# Mutating a minibinder against a DUF493 protein

The target is a DUF493 domain-containing protein from Campylobacterales.

Target sequence: MLLDANSSEKPKIEYPCEWGYKIIGTDKLKLEAVIFEVMGSRDYKQKGGNKSSKGKFHSLSTACQVESQEDRDALFKAFQEHEDVKMVI

Starting binder and first reference: NNPPVNLSPAERRQAINDLILTLKEAAKDVEALKSKGVQKSIFYFLKYFAKRIGANMVEEIIIRLLENSKSKKQKEAFEIILSVMRKVMQ

All structures and binding changes described here are computational predictions, not experimental observations.

## Where binder helices 1 and 3 meet the target

Binder Gln14 touches the target's Lys56 and hydrogen-bonds to its Lys54 backbone, while binder Phe49 rests on target Phe57. Do Gln14 to Asn and Phe49 to Tyr together make a better predicted binder?

Result: No, predicted binding is worse, and the binder cannot be placed reliably. Asn may fall short of the backbone, or the added hydroxyl may suit the aromatic contact poorly.

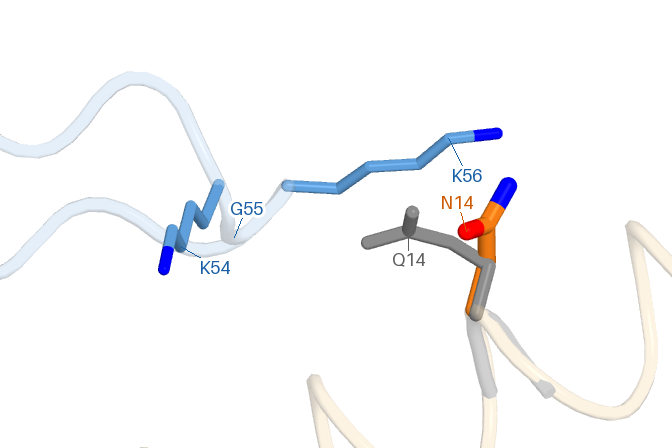
Gln14 to Asn, overlaid on the reference pose near target Lys54, Gly55 and Lys56, with the old side chain gray, the new orange and the target blue. The close-ups each come from a single predicted structure, whose polar contacts are dashed; the text counts only contacts that most of the models share.

Binder Gly37, in helix 3, only grazes target Phe76 and Gln80. Should Gly37 to Ala go forward?

Result: Yes, it is predicted to boost binding, and this design becomes the reference. The new methyl group sits against target Phe76, probably adding hydrophobic contact while steadying the helix.

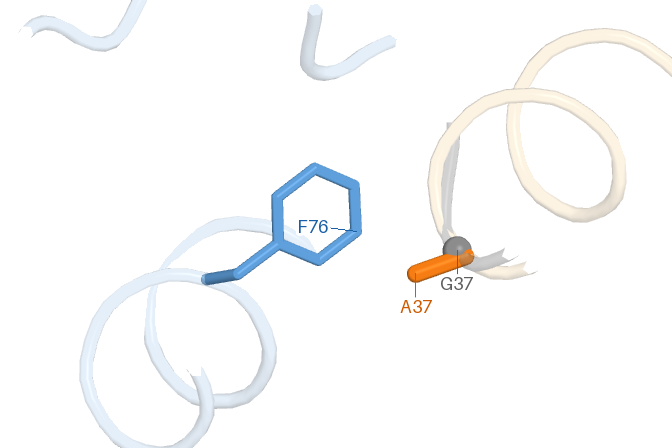
Gly37 to Ala beside target Phe76.

Binder Glu25 forms a salt bridge with target Lys22 and a hydrogen bond with target Ser59; binder Phe45 lies against target Phe57 and Met87. What is the verdict on Glu25 to Tyr with Phe45 to Tyr?

Result: Unfavorable, with far weaker predicted binding and no dependable model of the complex. Losing the charge pair or burying a hydroxyl could each be responsible.

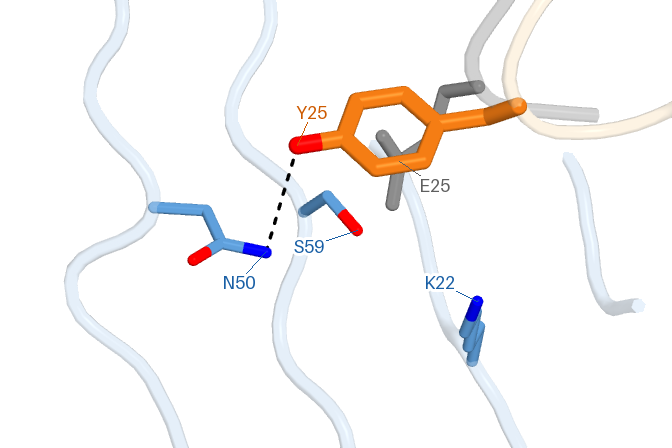
Glu25 to Tyr near target Lys22, Asn50 and Ser59.

Binder Ile42 contacts target Met87. Is the Ile42 to Leu design predicted to bind more tightly than the reference?

Result: No, about as tightly in the model, so Ile stays. Leu keeps the contact, as might be expected of a similar hydrophobic side chain. Elsewhere, binder Arg52 no longer sits near the like-charged target Lys56.

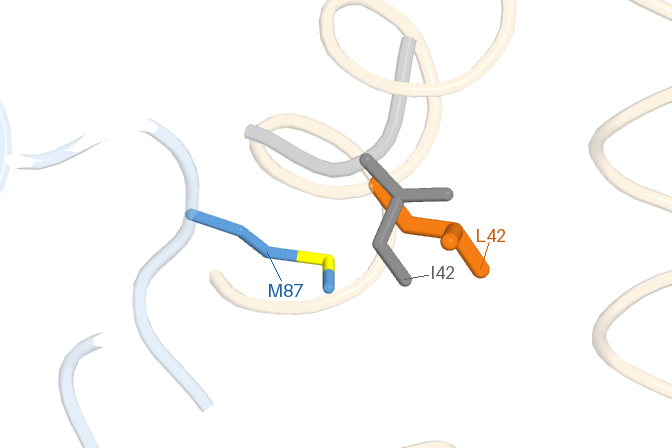
Ile42 to Leu beside target Met87.

Binder Ala26 lightly brushes target Met87 and Ile89. If we change Ala26 to Tyr, do we lose predicted affinity?

Result: Yes, computed affinity falls steeply, and no convincing binding arrangement emerges. There is probably too little room here for a ring.

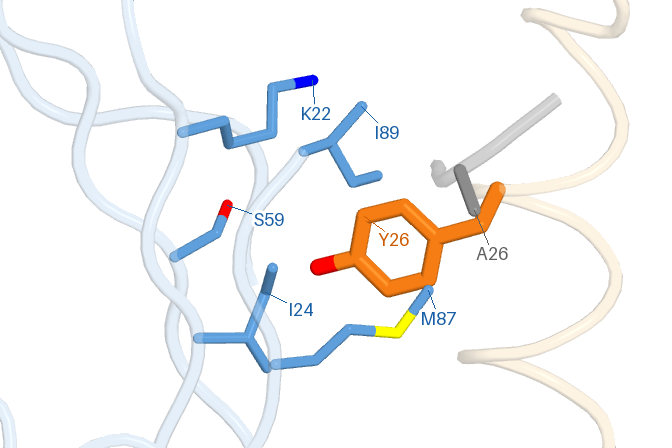
Ala26 to Tyr among target Lys22, Ile24, Ser59, Met87 and Ile89.

Binder Val38 nestles against target Phe76 and Ile89, and binder Phe45 against target Phe57 and Met87. What is the call on Val38 to Phe with Phe45 to Val: keep, cut or indifferent?

Result: Cut; predicted binding worsens greatly, and the binder's position is uncertain. The swap may crowd one site and hollow out the other, although both remain hydrophobic.

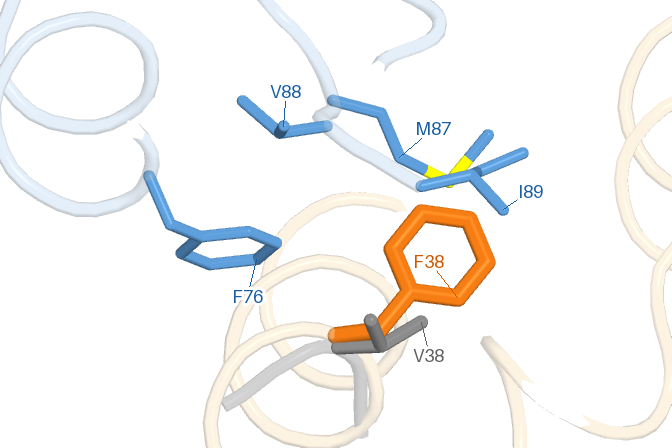
Val38 to Phe, overlaid on the reference pose near target Phe76, Met87, Val88 and Ile89.

Neither Asn17 in binder helix 1 nor Asp29 in the following loop touches the target consistently. Do Asn17 to Asp and Asp29 to Asn make a better predicted binder?

Result: No, the pair is predicted to bind worse, with no trustworthy placement. The reference's contacts do not explain the loss.

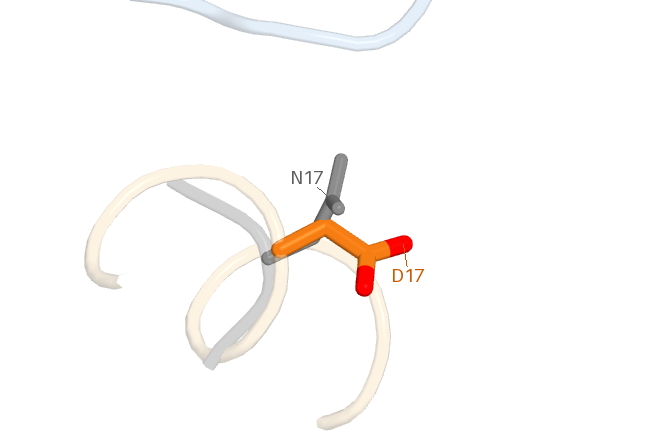
Asn17 to Asp, with no target residue close enough to draw.

Binder Asp18 lies along the target loop at Gly55, Lys56 and Phe57, hydrogen-bonding to the Lys56 backbone. Should Asp18 to Leu go forward?

Result: No, it severely undermines predicted binding and leaves the complex poorly defined. The Leu side chain cannot accept hydrogen bonds, so it likely loses a polar anchor on this loop.

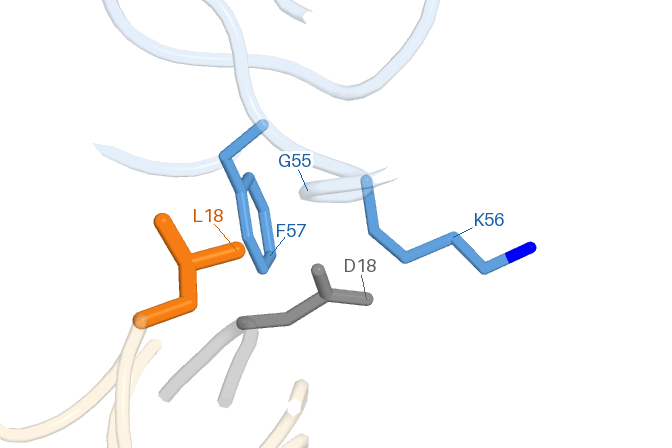
Asp18 to Leu beside target Gly55, Lys56 and Phe57.

## Around the target's hydrophobic side chains

Binder Ala37 rests on target Phe76. What is the verdict on Ala37 to Ile?

Result: Unfavorable, with weaker predicted binding. Ile still touches target Phe76, binder Ser41 joins it there, and binder Arg52 is no longer near target Lys56. These contacts show no obvious penalty, but a bulky, beta-branched residue may suit this helix position less well than Ala.

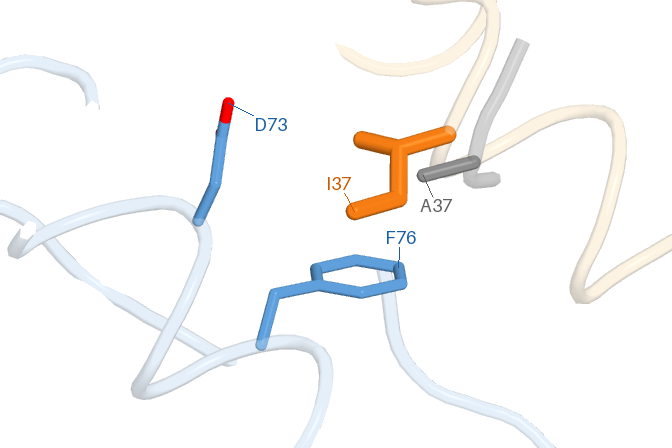
Ala37 to Ile near target Asp73 and Phe76.

Binder Thr22 leans on target Ile24. Is the Thr22 to Gly design predicted to bind more tightly than the reference?

Result: Yes, modelled binding is tighter, making this the reference. Gly only skims target Ile24 and Met87, but binder Gln14 now reaches target Gly55, and binder Asn17 touches target Ser53 and hydrogen-bonds to its backbone. Binder Glu25 loses its hydrogen bond to target Ser59, and binder Arg52 parts from target Lys56. Removing the side chain may let helix 1 settle closer to the target loop.

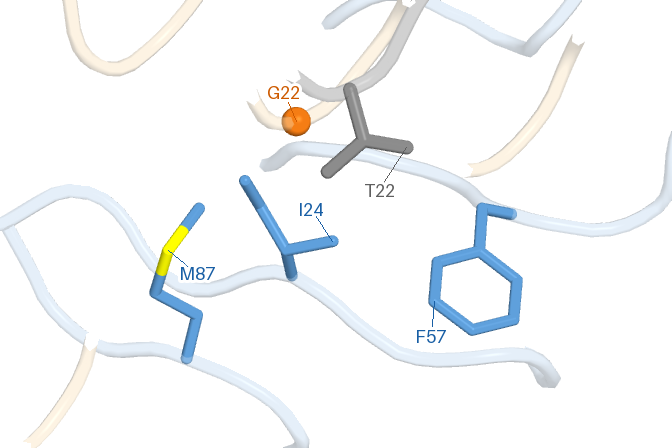
Thr22 to Gly near target Ile24, Phe57 and Met87.

Binder Phe45 spans target Phe57 and Met87. If we change Phe45 to Gln, do we lose predicted affinity?

Result: Yes, computed affinity drops sharply, and the binder has no well-defined placement. A polar amide is probably a poor substitute for a ring against these nonpolar residues.

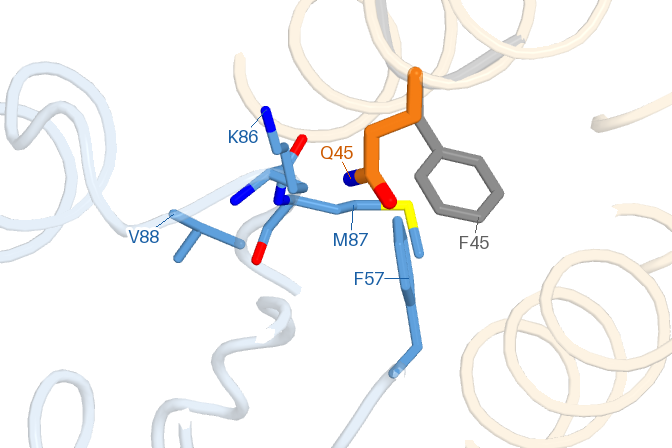
Phe45 to Gln, overlaid on the reference pose near target Phe57, Lys86, Met87 and Val88.

## Around the target's lysines and Met87

Binder Arg13 has no lasting target contact, and binder Lys28 sits near the similarly positive target Lys22. What is the call on Arg13 to Glu with Lys28 to Glu: keep, cut or indifferent?

Result: Keep; predicted binding improves, and both mutations enter the reference. Glu13 forms a salt bridge with target Lys54 and Glu28 with target Lys22, while binder Glu25 regains its hydrogen bond to target Ser59. Complementary charge is the likely reason, though neither mutation is tested alone.

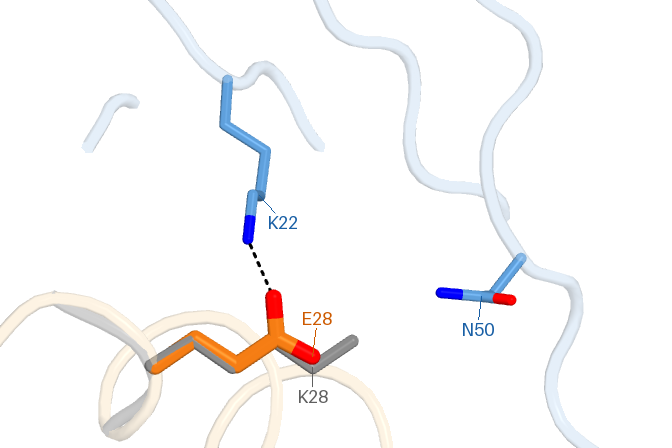
Lys28 to Glu near target Lys22 and Asn50.

Binder Ile42 touches target Met87, while binder Arg52 now has no consistent partner on the target. Do Ile42 to Leu and Arg52 to Met make a better predicted binder?

Result: Yes, this design is predicted to bind better and becomes the reference. Leu42 keeps the contact and Met52 makes no regular one, leaving the gain unexplained. Leu42 alone is neutral in an earlier reference, so removing positive charge may help against this lysine-rich site.

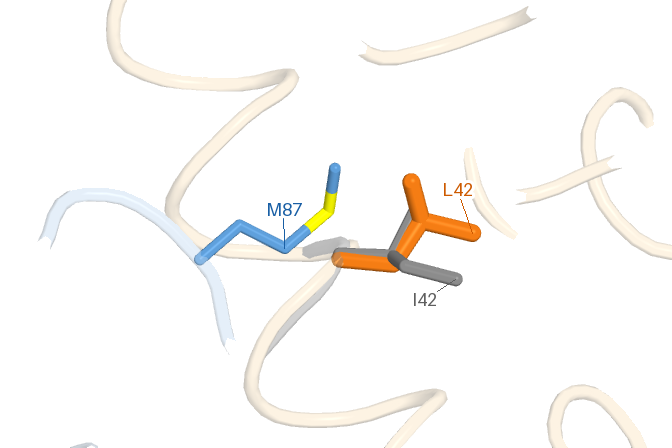
Ile42 to Leu next to target Met87.

## Binder helix 1 across the target's strands

Binder Ala26 just reaches target Met87 and Ile89, and binder Phe49 lies on target Phe57. Should Ala26 to Val with Phe49 to Met go forward?

Result: No, predicted binding is far weaker. Val26 meets both target residues more fully and Met49 retains the Phe57 contact, but binder Gln14 and Asn17 lose hold of target Gly55 and Ser53. Extra bulk may displace helix 1, and losing the ring may also matter.

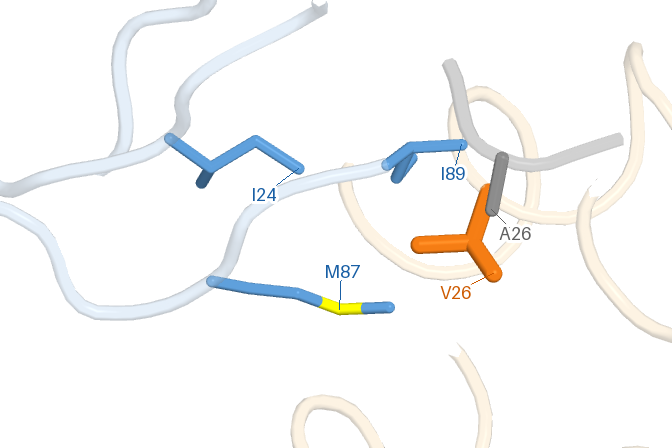
Ala26 to Val near target Ile24, Met87 and Ile89.

Binder Gly22 skims target Ile24 and Met87, while binder Asp29 makes no stable contact. What is the verdict on Gly22 to Ile with Asp29 to Asn?

Result: Unfavorable, with much weaker predicted binding. Ile22 presses on target Ile24 and Phe57, and Asn29 grazes target Gly20. Binder Glu28 and Ala32 gain contact with target Lys22 and Ile89, respectively. However, binder Asp18 loses its packing against target Lys56, and binder Leu21 leaves target Asn50 and His58. Ile may wedge helix 1 out of position, although Asn29 could contribute to the loss.

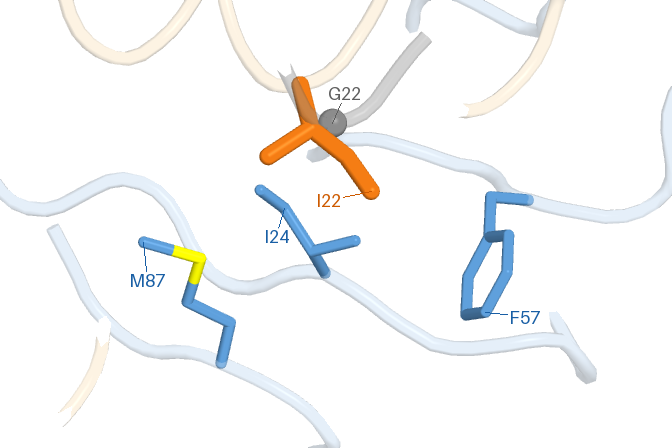
Gly22 to Ile near target Ile24, Phe57 and Met87.

Binder Asp18 hydrogen-bonds to target Ser52 and the backbone of target Lys56 and Phe57; binder Ala26 brushes target Met87 and Ile89. If we change Asp18 to Asn and Ala26 to Leu, do we lose predicted affinity?

Result: Yes, the predicted loss is large, and no reliable complex emerges. A neutral amide may hold the loop less well than a carboxylate, and Leu may crowd the target's strands.

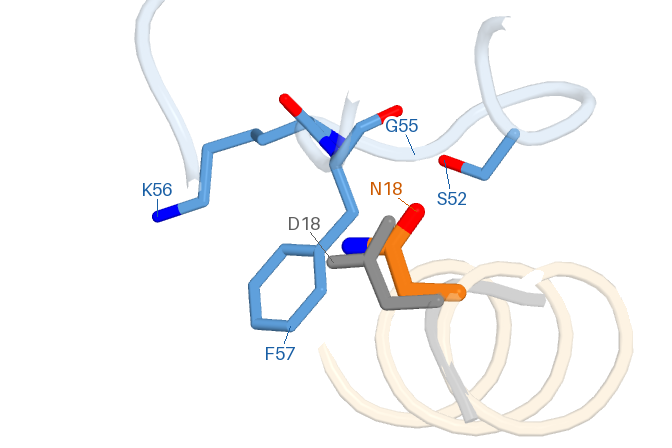
Asp18 to Asn, overlaid on the reference pose near target Ser52, Gly55, Lys56 and Phe57.

Binder Leu21 touches target Asn50, Lys51, Ser52, Phe57 and His58. Binder Glu25 forms a salt bridge with target Lys22 and hydrogen bonds with target Asn50 and Ser59. Do Leu21 to Val and Glu25 to Asp tighten predicted binding?

Result: No, modelled binding is far looser. Val21 reaches only target Ser52, and Asp25 keeps those hydrogen bonds but loses the salt bridge. Binder Asn17 and Asp18 also alter their contacts with the target loop. Both new side chains are probably too short, despite their similar chemistry.

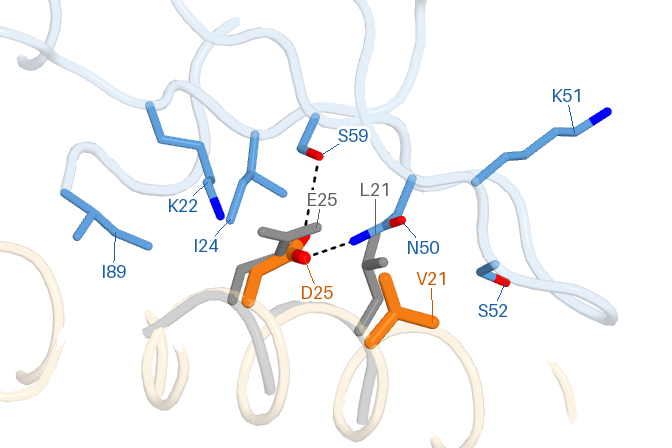
Leu21 to Val and Glu25 to Asp near target Lys22, Ile24, Asn50, Ser52 and Ser59.

## The whole interface

The best design carries Arg13 to Glu, Thr22 to Gly, Lys28 to Glu, Gly37 to Ala, Ile42 to Leu and Arg52 to Met. It is predicted to bind far better than the start.

Its sequence: NNPPVNLSPAEREQAINDLILGLKEAAEDVEALKSKAVQKSLFYFLKYFAKMIGANMVEEIIIRLLENSKSKKQKEAFEIILSVMRKVMQ

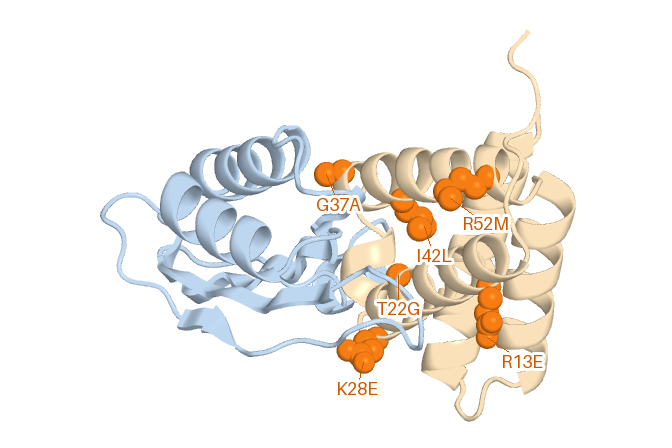
The final complex, with the target pale blue, the binder pale orange and side chains that differ from the start as orange spheres.

On binder helix 1, the predictions favor acidic side chains: Glu13 for target Lys54, Asp18 for the target loop's backbone, and Glu25 and Glu28 for target Lys22. They also favor Asn17 beside target Ser53, the reach of Leu21, and very small residues at binder positions 22 and 26.

On helix 3, they favor nonpolar residues of matching size: Ala37 and Val38 at target Phe76, Leu or Ile at position 42 against target Met87, and Phe45 and Phe49 at target Phe57. Binder Ser41 adds hydrogen bonds to target Gln80 and the target's Val88 backbone.

The predictions argue against bulk at binder positions 22, 26 and 37, replacing Asp18 or Phe45, and shortening Leu21 and Glu25 together, though several of these preferences rest on paired mutations.